A leucine sits exposed on a loop of this target, greasy and accessible, with a helix rich in positive charge close by. A binder for this site therefore has two jobs: to cover an oily patch and to answer several lysines and arginines. The target is a phytanoyl-CoA dioxygenase family protein from Phenylobacterium sp., and the sequence shown may be one domain of it. The binder is a nanobody, a single antibody domain that makes most of its contacts through three loops, CDR1, CDR2 and CDR3.

Target sequence: MAAQCSFSAPDGLSRPRLLWSLPAILWHTDVPRAPQAGCPGVQVFTFLSPVGPGAGGTLVAAGSHRLLNDEGELRSKAIKARLRALPPFARLMDPAHPDRPAAPGPLGEADGVPIEVVELTGAPGDLLLMDMRALHTAAPNASAAPRLMMTWRFLGEG
Starting nanobody: QVQLVESGGGLVQAGGSLRLSCAASGRTLSISLAGWFRQAPGKEREFVAVVLVANDDEDYAHSVKGRFTISRDNAKNTVYLQMNSLKPEDTAVYYCAVSLGHPHIDNIQYWGQGTQVTVSS

Computed backbone of the complex, before any changes:
Amino acid sequence: MAAQCSFSAPDGLSRPRLLWSLPAILWHTDVPRAPQAGCPGVQVFTFLSPVGPGAGGTLVAAGSHRLLNDEGELRSKAIKARLRALPPFARLMDPAHPDRPAAPGPLGEADGVPIEVVELTGAPGDLLLMDMRALHTAAPNASAAPRLMMTWRFLGEG
Amino acid sequence: QVQLVESGGGLVQAGGSLRLSCAASGRTLSISLAGWFRQAPGKEREFVAVVLVANDDEDYAHSVKGRFTISRDNAKNTVYLQMNSLKPEDTAVYYCAVSLGHPHIDNIQYWGQGTQVTVSS
């Protein structure tokens, strides 16, 4: 089990507050680099502070894990390359795409799977479970308060 | 406190290559993201390339994808930008940048002083 604590400040000492925008980059997975056969594991998020909409909660492309049930490479670079060829992810990951969504929500279907960008929000002590194959990214914290979250990974052994 | 020192800029002909380096020192263990930005005269600073420390995933601006490669040397606390097939449009001051904790390009806390790259026709 590996645990991480992350902190996101709402602004810097001399900067104005960040405007929230839907990230186009650094969509990734945290699957270990070693080749994988079978289930990679589960990533768990918990909140140490209240995290509302726009407050820097992790963004997840819900459904993306369902596109990765074959025997393909599970490392982040390879997954990103495969998914970028599919229209919902091509729109998400191209900041200049004319039909790119501005906010979390449905992206459409890829290979019959509905894909939706979900912002993780919650109260201190809430737990969120995510398949480690799910594509996700950090989001800006446009709120007035720091964001405190912890994550854990529980690796499957087959 | 993190200090960033860029090197490798200069004048190069179109089609040429340059390799930029950024050495990080100080409290570097908290660095979650490292990257490169650039600012051409009269333009806003723009994202060029970035790498996540935790998993080495990387991303690029569409204008440089396929020509530029970001990399890291963990032992030297150094991040590199290999710039190939340079175009006059790549002329800019290039800045090394890092984020601590929250790994987002809108959460950059430390910037280098910048290094000039000039690409002549």

Both chains are numbered sequentially from their first residue, so the nanobody numbers do not follow an antibody numbering scheme. The structures and the outcomes alike came from computation, in which a model judged predicted interfaces; nothing was measured.

The exposed leucine is target L26, flanked by I25, W27 and H28. The helix carries K77, K80 and R84, and R33 adds another positive charge nearby. In the starting nanobody, CDR2 did most of the work. V50 and L52 covered L26, while D56, D57, E58 and D59 formed salt bridges with the target's basic residues. N55 hydrogen-bonded to the backbone of T29. From the framework, F47 packed against I25, as did I105 from CDR3. Elsewhere in CDR3, H102 and H104 lay against a second patch around A138. Each variant below was built on the parent sequence, meaning the best design so far.

Variant 1: L52F and D56A

This variant changed two CDR2 residues, L52F and D56A, and was predicted to be deleterious. In the parent sequence, L52 packed against target L26 and H28, and D56 formed a salt bridge with target R33. The model found no placement of the variant that it trusted, so the new contacts cannot be read. Alanine has no charge to offer R33, which probably hurt, but the larger phenylalanine may have contributed too. The parent sequence stayed as it was.

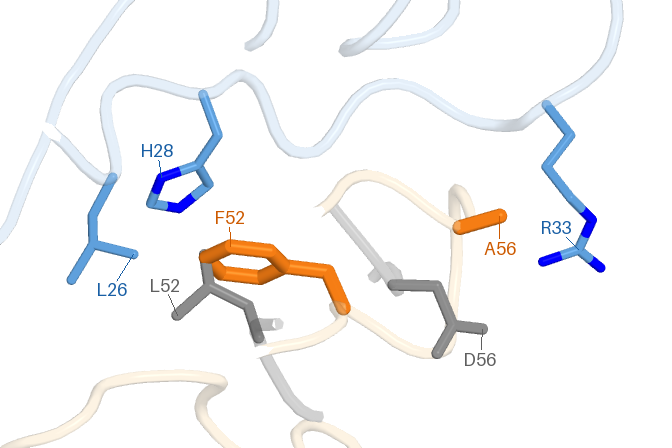
Close-up of L52F and D56A near target residues L26, H28 and R33, with the old side chains in gray, the new ones in orange and the target's residues in blue. These views use one predicted model apiece and draw its polar contacts as dashes; only those that persist from model to model count as bonds in the text.

Variant 2: D56N and I108Y

Here D56N in CDR2 came with I108Y in CDR3, and the pair was predicted to be deleterious. D56 had held target R33 through a salt bridge; N56 kept no steady contact with the target. Asparagine is close to aspartate in size but neutral, so the missing charge is a likely reason. Position 108 touched nothing steadily before or after its edit, and a new contact between the binder's L33 and target L26 did not rescue the variant. Neither edit was kept.

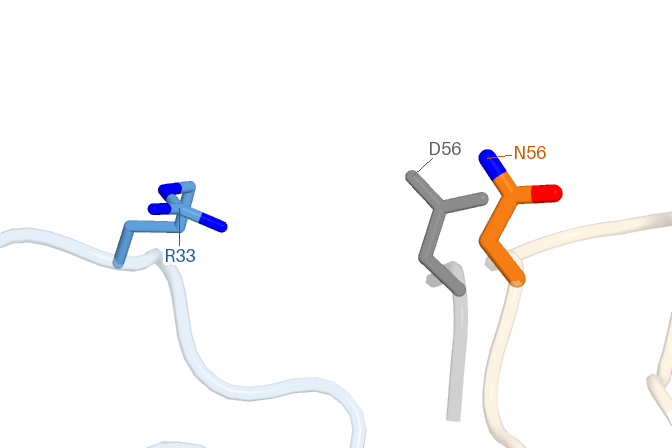
Close-up of D56N beside target residue R33.

Variant 3: E58Y and I108Q

The edits were E58Y in CDR2 and I108Q in CDR3, and together they were predicted to be strongly deleterious. E58 had packed along target K77 and formed a salt bridge with it, whereas I108 had no steady contact to lose. Tyrosine is bulky and carries no negative charge, so it could not replace that salt bridge. This is only a partial explanation, because the variant had no reliable predicted placement. The parent sequence was again unchanged.

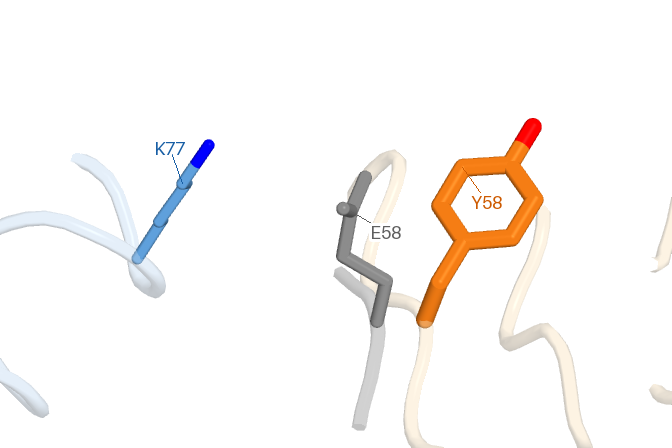
Close-up of E58Y beside target residue K77.

Variant 4: L52I and D106F

With L52I in CDR2 and D106F in CDR3, the result was predicted to be neutral. I52 packed on target L26 and H28 just as L52 had. D106 had only grazed target R15 and P140, while F106 packed against P23, A138, A139 and P140. The nanobody also shifted its position, and its H104 gained packing on S8. Phenylalanine plausibly suits this small, mostly nonpolar patch, yet the extra contact brought no predicted gain overall. With no improvement, neither edit was carried forward.

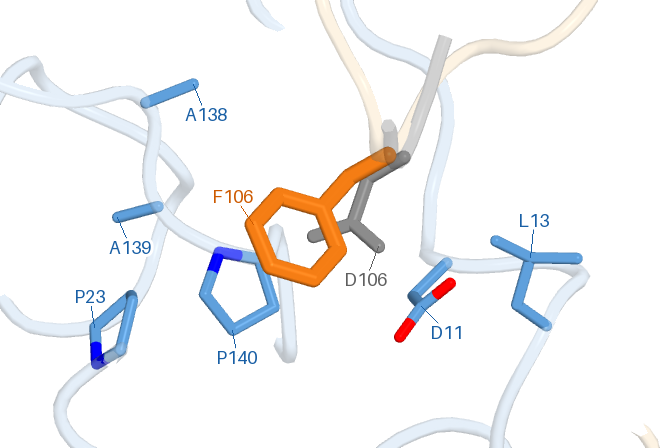
Close-up of D106F, with the old binder laid onto the new pose, near target residues D11, L13, P23, A138, A139 and P140.

Variant 5: L33P and P103A

L33P in CDR1 and P103A in CDR3 formed a variant that was predicted to be deleterious. Both original residues were at the margin of the interface: L33 lightly touched target L26, and P103 did the same with L26 and A138. The predicted placement was too uncertain to show what replaced those touches. Such slight contacts do not explain the result by themselves. One possibility is that changing prolines altered the shape of the loops, since proline restricts the backbone. The parent sequence was retained.

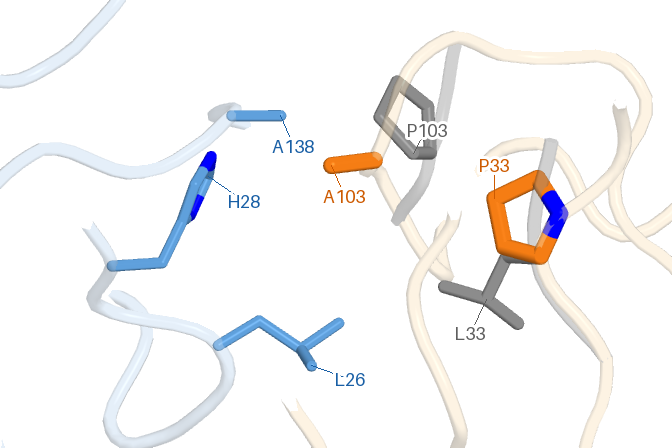
Close-up of L33P and P103A, with the variant laid onto the earlier design's pose, near target residues L26, H28 and A138.

Variant 6: E58D and H104S

The next edits were E58D in CDR2 and H104S in CDR3, and they were predicted to be beneficial. D58 kept the salt bridge with target K77 and added a hydrogen bond from its own backbone to K80, although the packing on K77 was gone. At 104 the change went the other way: H104 had packed on A138, A139 and P140, while S104 merely brushed A138. The nanobody's position shifted as well. The shorter acid may fit better against the lysines, but the two edits were not separated. Both E58D and H104S entered the parent sequence.

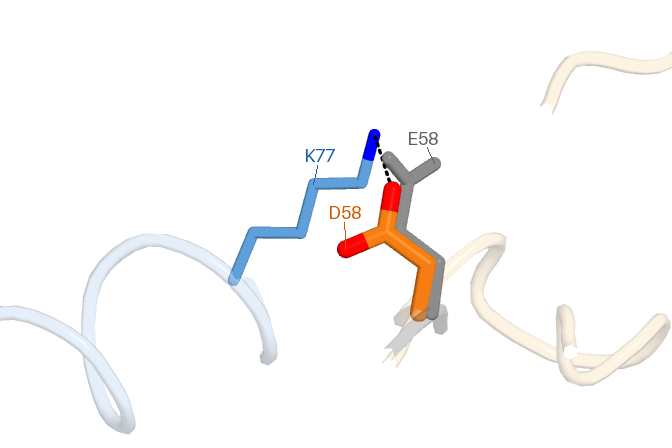
Close-up of E58D beside target residue K77.

Variant 7: L52P and I105F

L52P in CDR2 was joined by I105F in CDR3, and the variant was predicted to be strongly deleterious. L52 had covered target L26 and H28, and I105 had packed on I25, so both edits fell on the oily part of the interface. No dependable placement emerged for the variant. Proline's rigid backbone may have disturbed CDR2, though the phenylalanine cannot be excluded as a cause. Both edits were dropped.

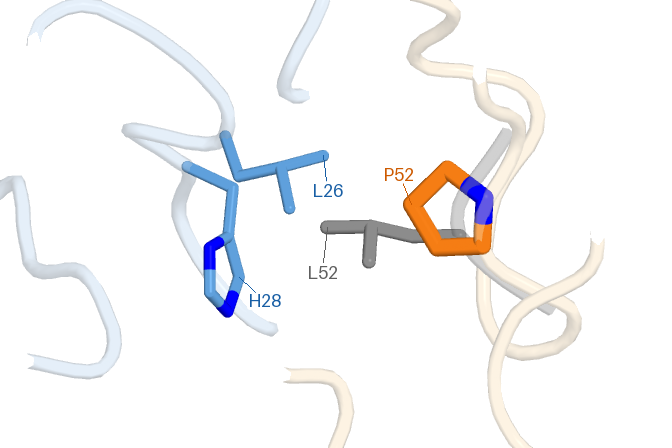
Close-up of L52P near target residues L26 and H28.

Variant 8: A54N and H102L

This variant carried A54N in CDR2 and H102L in CDR3. It was predicted to be beneficial. A54 had made no steady contact, while N54 formed a hydrogen bond with target D30. H102 had packed on A138 and R147 and hydrogen-bonded to R147. L102 gave up R147, packed on S8 and A138, and shared a backbone-to-backbone hydrogen bond with F7. The binder's D57 also lost its packing on H28. A nonpolar leucine is a reasonable match for A138, but credit cannot be divided between the edits. A54N and H102L both joined the parent sequence.

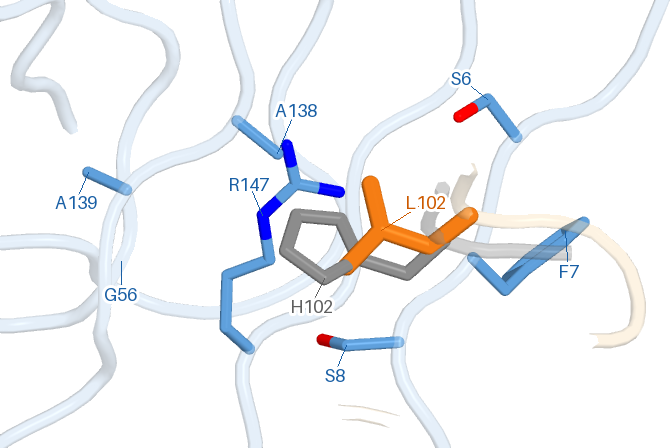
Close-up of H102L near target residues S6, F7, S8, G56, A138, A139 and R147.

Variant 9: D57K and D58E

Two neighboring CDR2 acids were edited, D57K and D58E, and the variant was predicted to be strongly deleterious. D57 had formed a salt bridge with target K80, hydrogen-bonded to S76 and packed on S76 and K77. K57 retained packing on S76 and gained some on H28, but its positive charge now sat in a region of target lysines, where repulsion is likely. E58 only skimmed L26 and K80, losing both the salt bridge with K77 and the backbone hydrogen bond to K80. Nearby, N55 exchanged its hydrogen bond to the T29 backbone for one with D30, and N54 lost its own bond to D30. New CDR3 packing did not compensate, and the parent sequence stood.

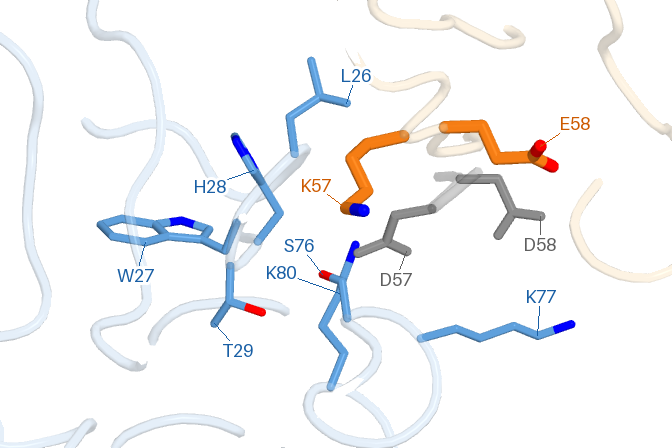
Close-up of D57K and D58E near target residues L26, W27, H28, T29, S76, K77 and K80.

Variant 10: D59L and I105F

For D59L in CDR2 with I105F in CDR3, the outcome was predicted to be strongly deleterious. D59 had packed on target I25 and L26, hydrogen-bonded to the backbone of L26, and formed salt bridges with K80 and R84. L59 preserved only the packing. F105 still covered I25 and reached L26 as well, but the binder's F47 and V50 lost their packing on those residues. An uncharged leucine cannot pair with a lysine or an arginine, which probably accounts for much of the harm. Neither edit was adopted.

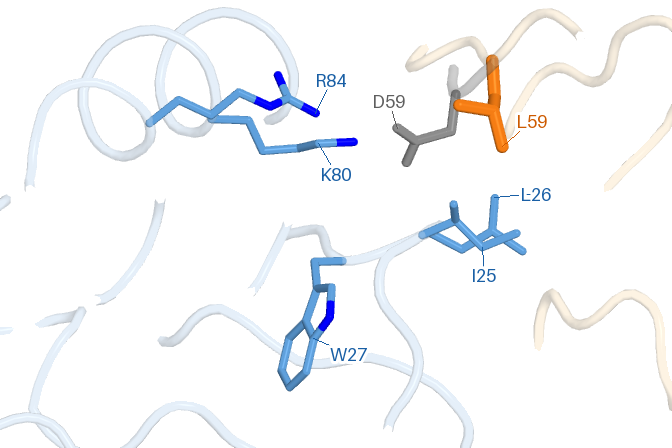
Close-up of D59L near target residues I25, L26, W27, K80 and R84.

Variant 11: L29S and L52I

L29S in CDR1 and L52I in CDR2 made up this variant, which was predicted to be beneficial. Position 29 had no steady contact with the target as leucine or as serine, and I52 packed on L26 and H28 as L52 had. Elsewhere, the binder's L33 now packed on L26, while N54 lost its hydrogen bond to D30. These contacts do not clearly explain the gain, and L52I had already appeared in a neutral variant with a different partner. Both L29S and L52I were carried into the parent sequence.

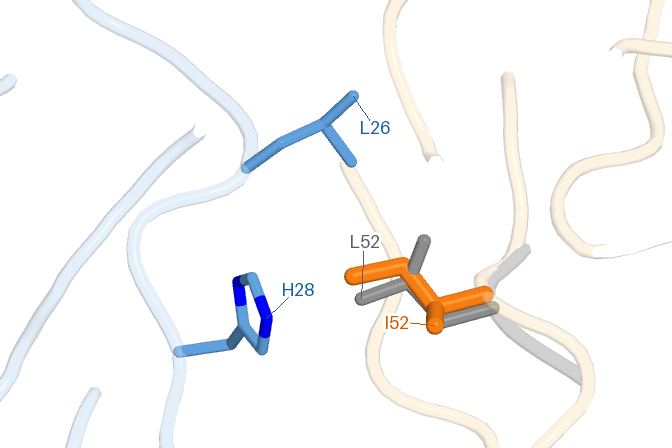
Close-up of L52I near target residues L26 and H28.

Variant 12: D56P and L100M

D56P in CDR2 and L100M in CDR3 were tried together, and the variant was predicted to be strongly deleterious. D56 had again been forming its salt bridge with target R33; P56 just touched K77 instead. The binder's N55, next door, also lost its packing on S76. Position 100 had no steady contact before or after the edit, so the visible damage was all in CDR2. Proline is uncharged and could not answer R33. The parent sequence did not change.

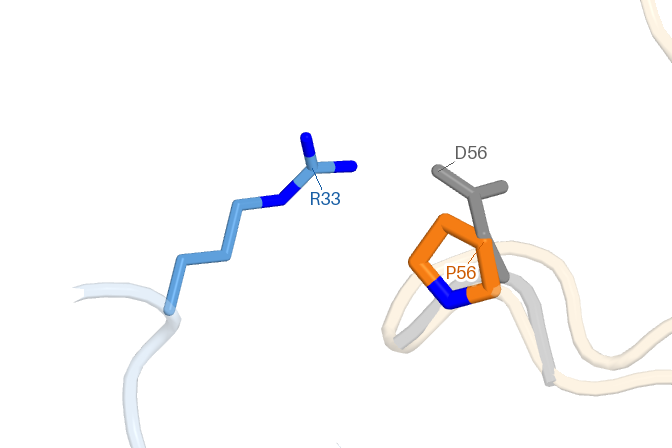
Close-up of D56P beside target residue R33.

Variant 13: N55T and L102Y

Combining N55T in CDR2 with L102Y in CDR3 was predicted to be strongly deleterious. N55 had used its side chain to hydrogen-bond to the backbone of target T29 and had packed on S76. T55 made only fleeting contact with T29, D30 and S76. Y102, by contrast, gained ground: it packed on S6, A138 and R147 and hydrogen-bonded to R147. The visible losses were at 55, where the shorter threonine may not have reached as well, but the variant did not isolate that edit. Both were discarded.

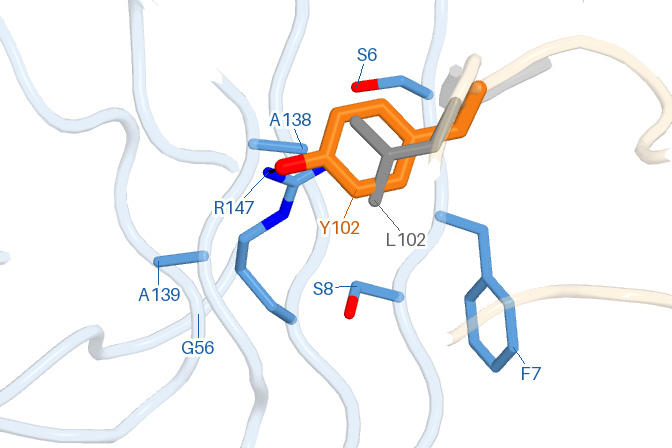
Close-up of L102Y near target residues S6, F7, S8, G56, A138, A139 and R147.

Variant 14: L33D and D56F

The CDR1 edit L33D accompanied D56F in CDR2, and this variant was predicted to be strongly deleterious. L33 had packed on target L26, but D33 held no steady contact. D56 had formed its salt bridge with R33, while F56 only glanced against R33 and K77. In effect, a charge was placed where the target offered grease, and an aromatic ring where it offered a positive charge. That mismatch fits the outcome, though the share owed to each edit is unknown. The parent sequence remained in place.

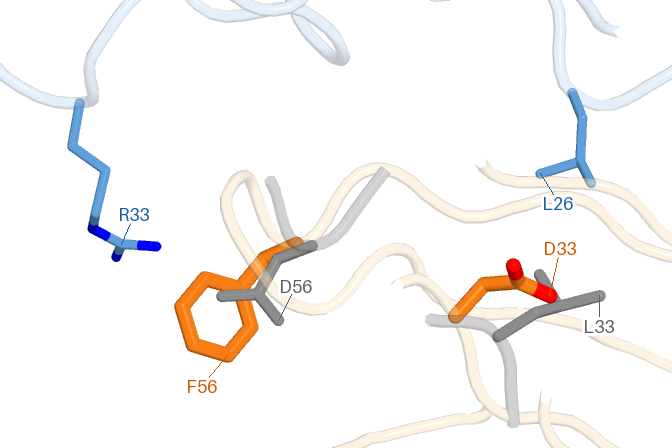
Close-up of L33D and D56F near target residues L26 and R33.

Variant 15: L33F and S104I

L33F in CDR1 and S104I in CDR3 both added bulk, and the variant was predicted to be strongly deleterious. L33 had packed on target L26, yet F33 made no steady contact. S104 had lightly touched L26 and A138, and I104 packed properly on A138. The larger ring may not have fitted beside L26, even though it is also hydrophobic. The added packing from I104 did not offset the loss, and neither edit was kept.

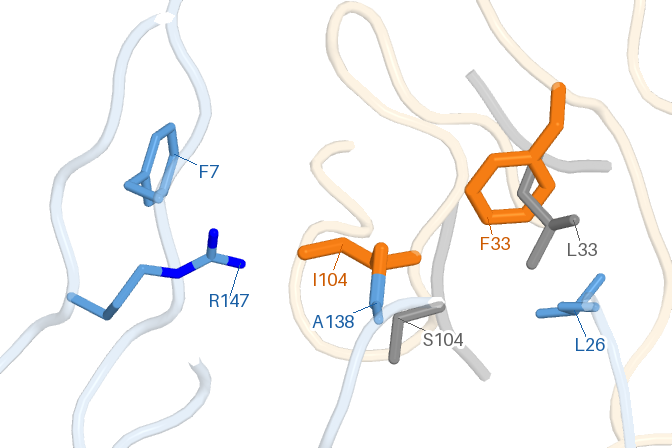
Close-up of L33F and S104I near target residues F7, L26, A138 and R147.

Variant 16: L102E and N107D

With L102E and N107D, both in CDR3, the variant was predicted to be neutral. L102 had packed on target A138. E102 kept that contact, packed on D11, hydrogen-bonded to T58 and formed a salt bridge with R147. N107 had hardly met R15, whereas D107 packed on and hydrogen-bonded to S14 and used its side chain to hydrogen-bond to the R15 backbone. Despite so many new contacts, no gain was predicted. Placing E102 near the like-charged D11 may have offset some of the benefit. The parent sequence was left alone.

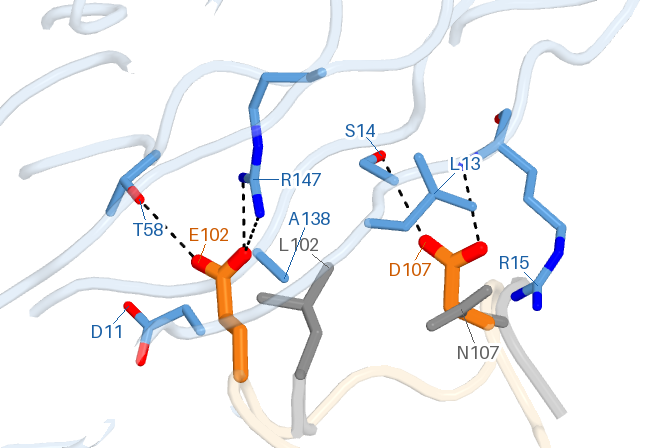
Close-up of L102E and N107D near target residues D11, L13, S14, R15, T58, A138 and R147.

Variant 17: L33G and D56E

L33G in CDR1 and D56E in CDR2 together were predicted to be strongly deleterious. L33 had covered target L26, but G33, with no side chain to speak of, made no steady contact. E56 kept the negative charge of D56 yet only just touched R33, and the salt bridge was gone. The longer acid apparently did not fit this spot as well, although the simultaneous loss at 33 blurs the comparison. Neither edit was retained.

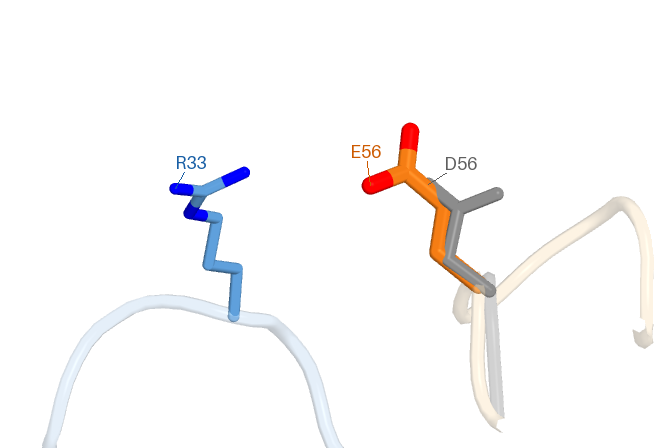
Close-up of D56E beside target residue R33.

Variant 18: D57Q and D59I

Two CDR2 acids were replaced, D57Q and D59I, and the variant was predicted to be strongly deleterious. D57 had formed a salt bridge with target K80, hydrogen-bonded to S76 and packed on S76, K77 and K80. D59 had formed salt bridges with K80 and R84, hydrogen-bonded to the L26 backbone and packed on I25 and L26. No convincing placement was found for the variant. The loss of two negative charges facing basic residues is a likely reason. The parent sequence was unchanged.

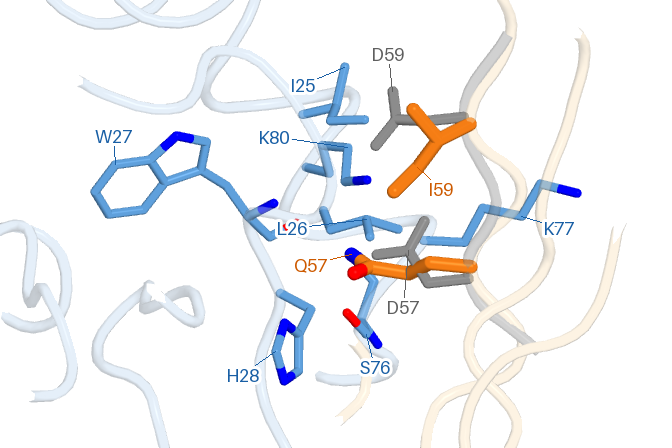
Close-up of D57Q and D59I, with the variant laid onto the earlier design's pose, near target residues I25, L26, W27, H28, S76, K77 and K80.

The final design

The best design was the parent sequence that came out of variant 11. It carried L29S, L52I, A54N, E58D, H102L and H104S, and was predicted to be strongly beneficial relative to the start.

Final nanobody: QVQLVESGGGLVQAGGSLRLSCAASGRTSSISLAGWFRQAPGKEREFVAVVIVNNDDDDYAHSVKGRFTISRDNAKNTVYLQMNSLKPEDTAVYYCAVSLGLPSIDNIQYWGQGTQVTVSS

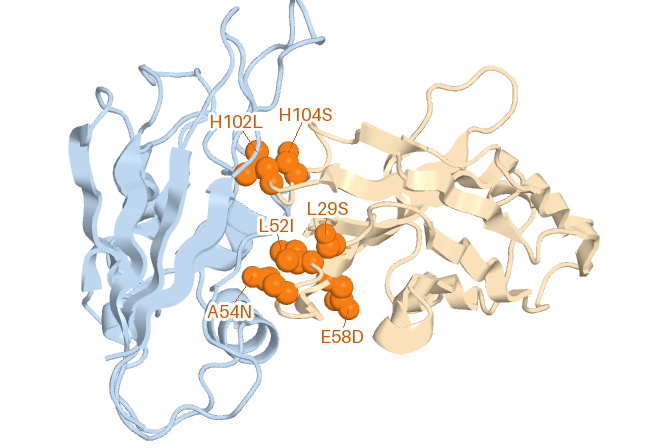
The whole final complex, with the target in pale blue, the binder in pale orange and the side chains that differ from the start as orange spheres.

What this target wants from a binder

The predictions favored a row of short acids in CDR2. D56 faced target R33, and every replacement tried there, whether alanine, asparagine, proline, phenylalanine or glutamate, belonged to a deleterious variant. D57 and D59 faced K80, with D59 also reaching R84; lysine or glutamine at 57 and leucine or isoleucine at 59 all appeared in strongly deleterious variants. At 58, an acid paired with K77, and aspartate was part of a beneficial variant. N55 appeared worth keeping for its hydrogen bond to the T29 backbone, though threonine was tested only alongside another edit.

Around target L26 and I25, the predictions favored medium-sized hydrophobic side chains. Leucine or isoleucine served at 52, while variants with phenylalanine or proline there fared badly. Leucine at 33 outlasted proline, aspartate, phenylalanine and glycine. I105 packed on I25, and both variants with phenylalanine in its place were strongly deleterious, although each also carried a damaging change in CDR2. F47 and V50 supported the same patch and were never edited.

CDR3 gave less certain lessons. Leucine at 102 and serine at 104 each arrived in a beneficial variant, but neither was isolated. New contacts at 102, 106 and 107 brought no predicted gain, so more contact there did not mean a better design. The things to avoid were positive or neutral side chains opposite the lysines and arginines, charge or excess bulk against L26, and proline in CDR2. One feature was left untested: the binder's K65 sat close to target R84, which carries the same charge.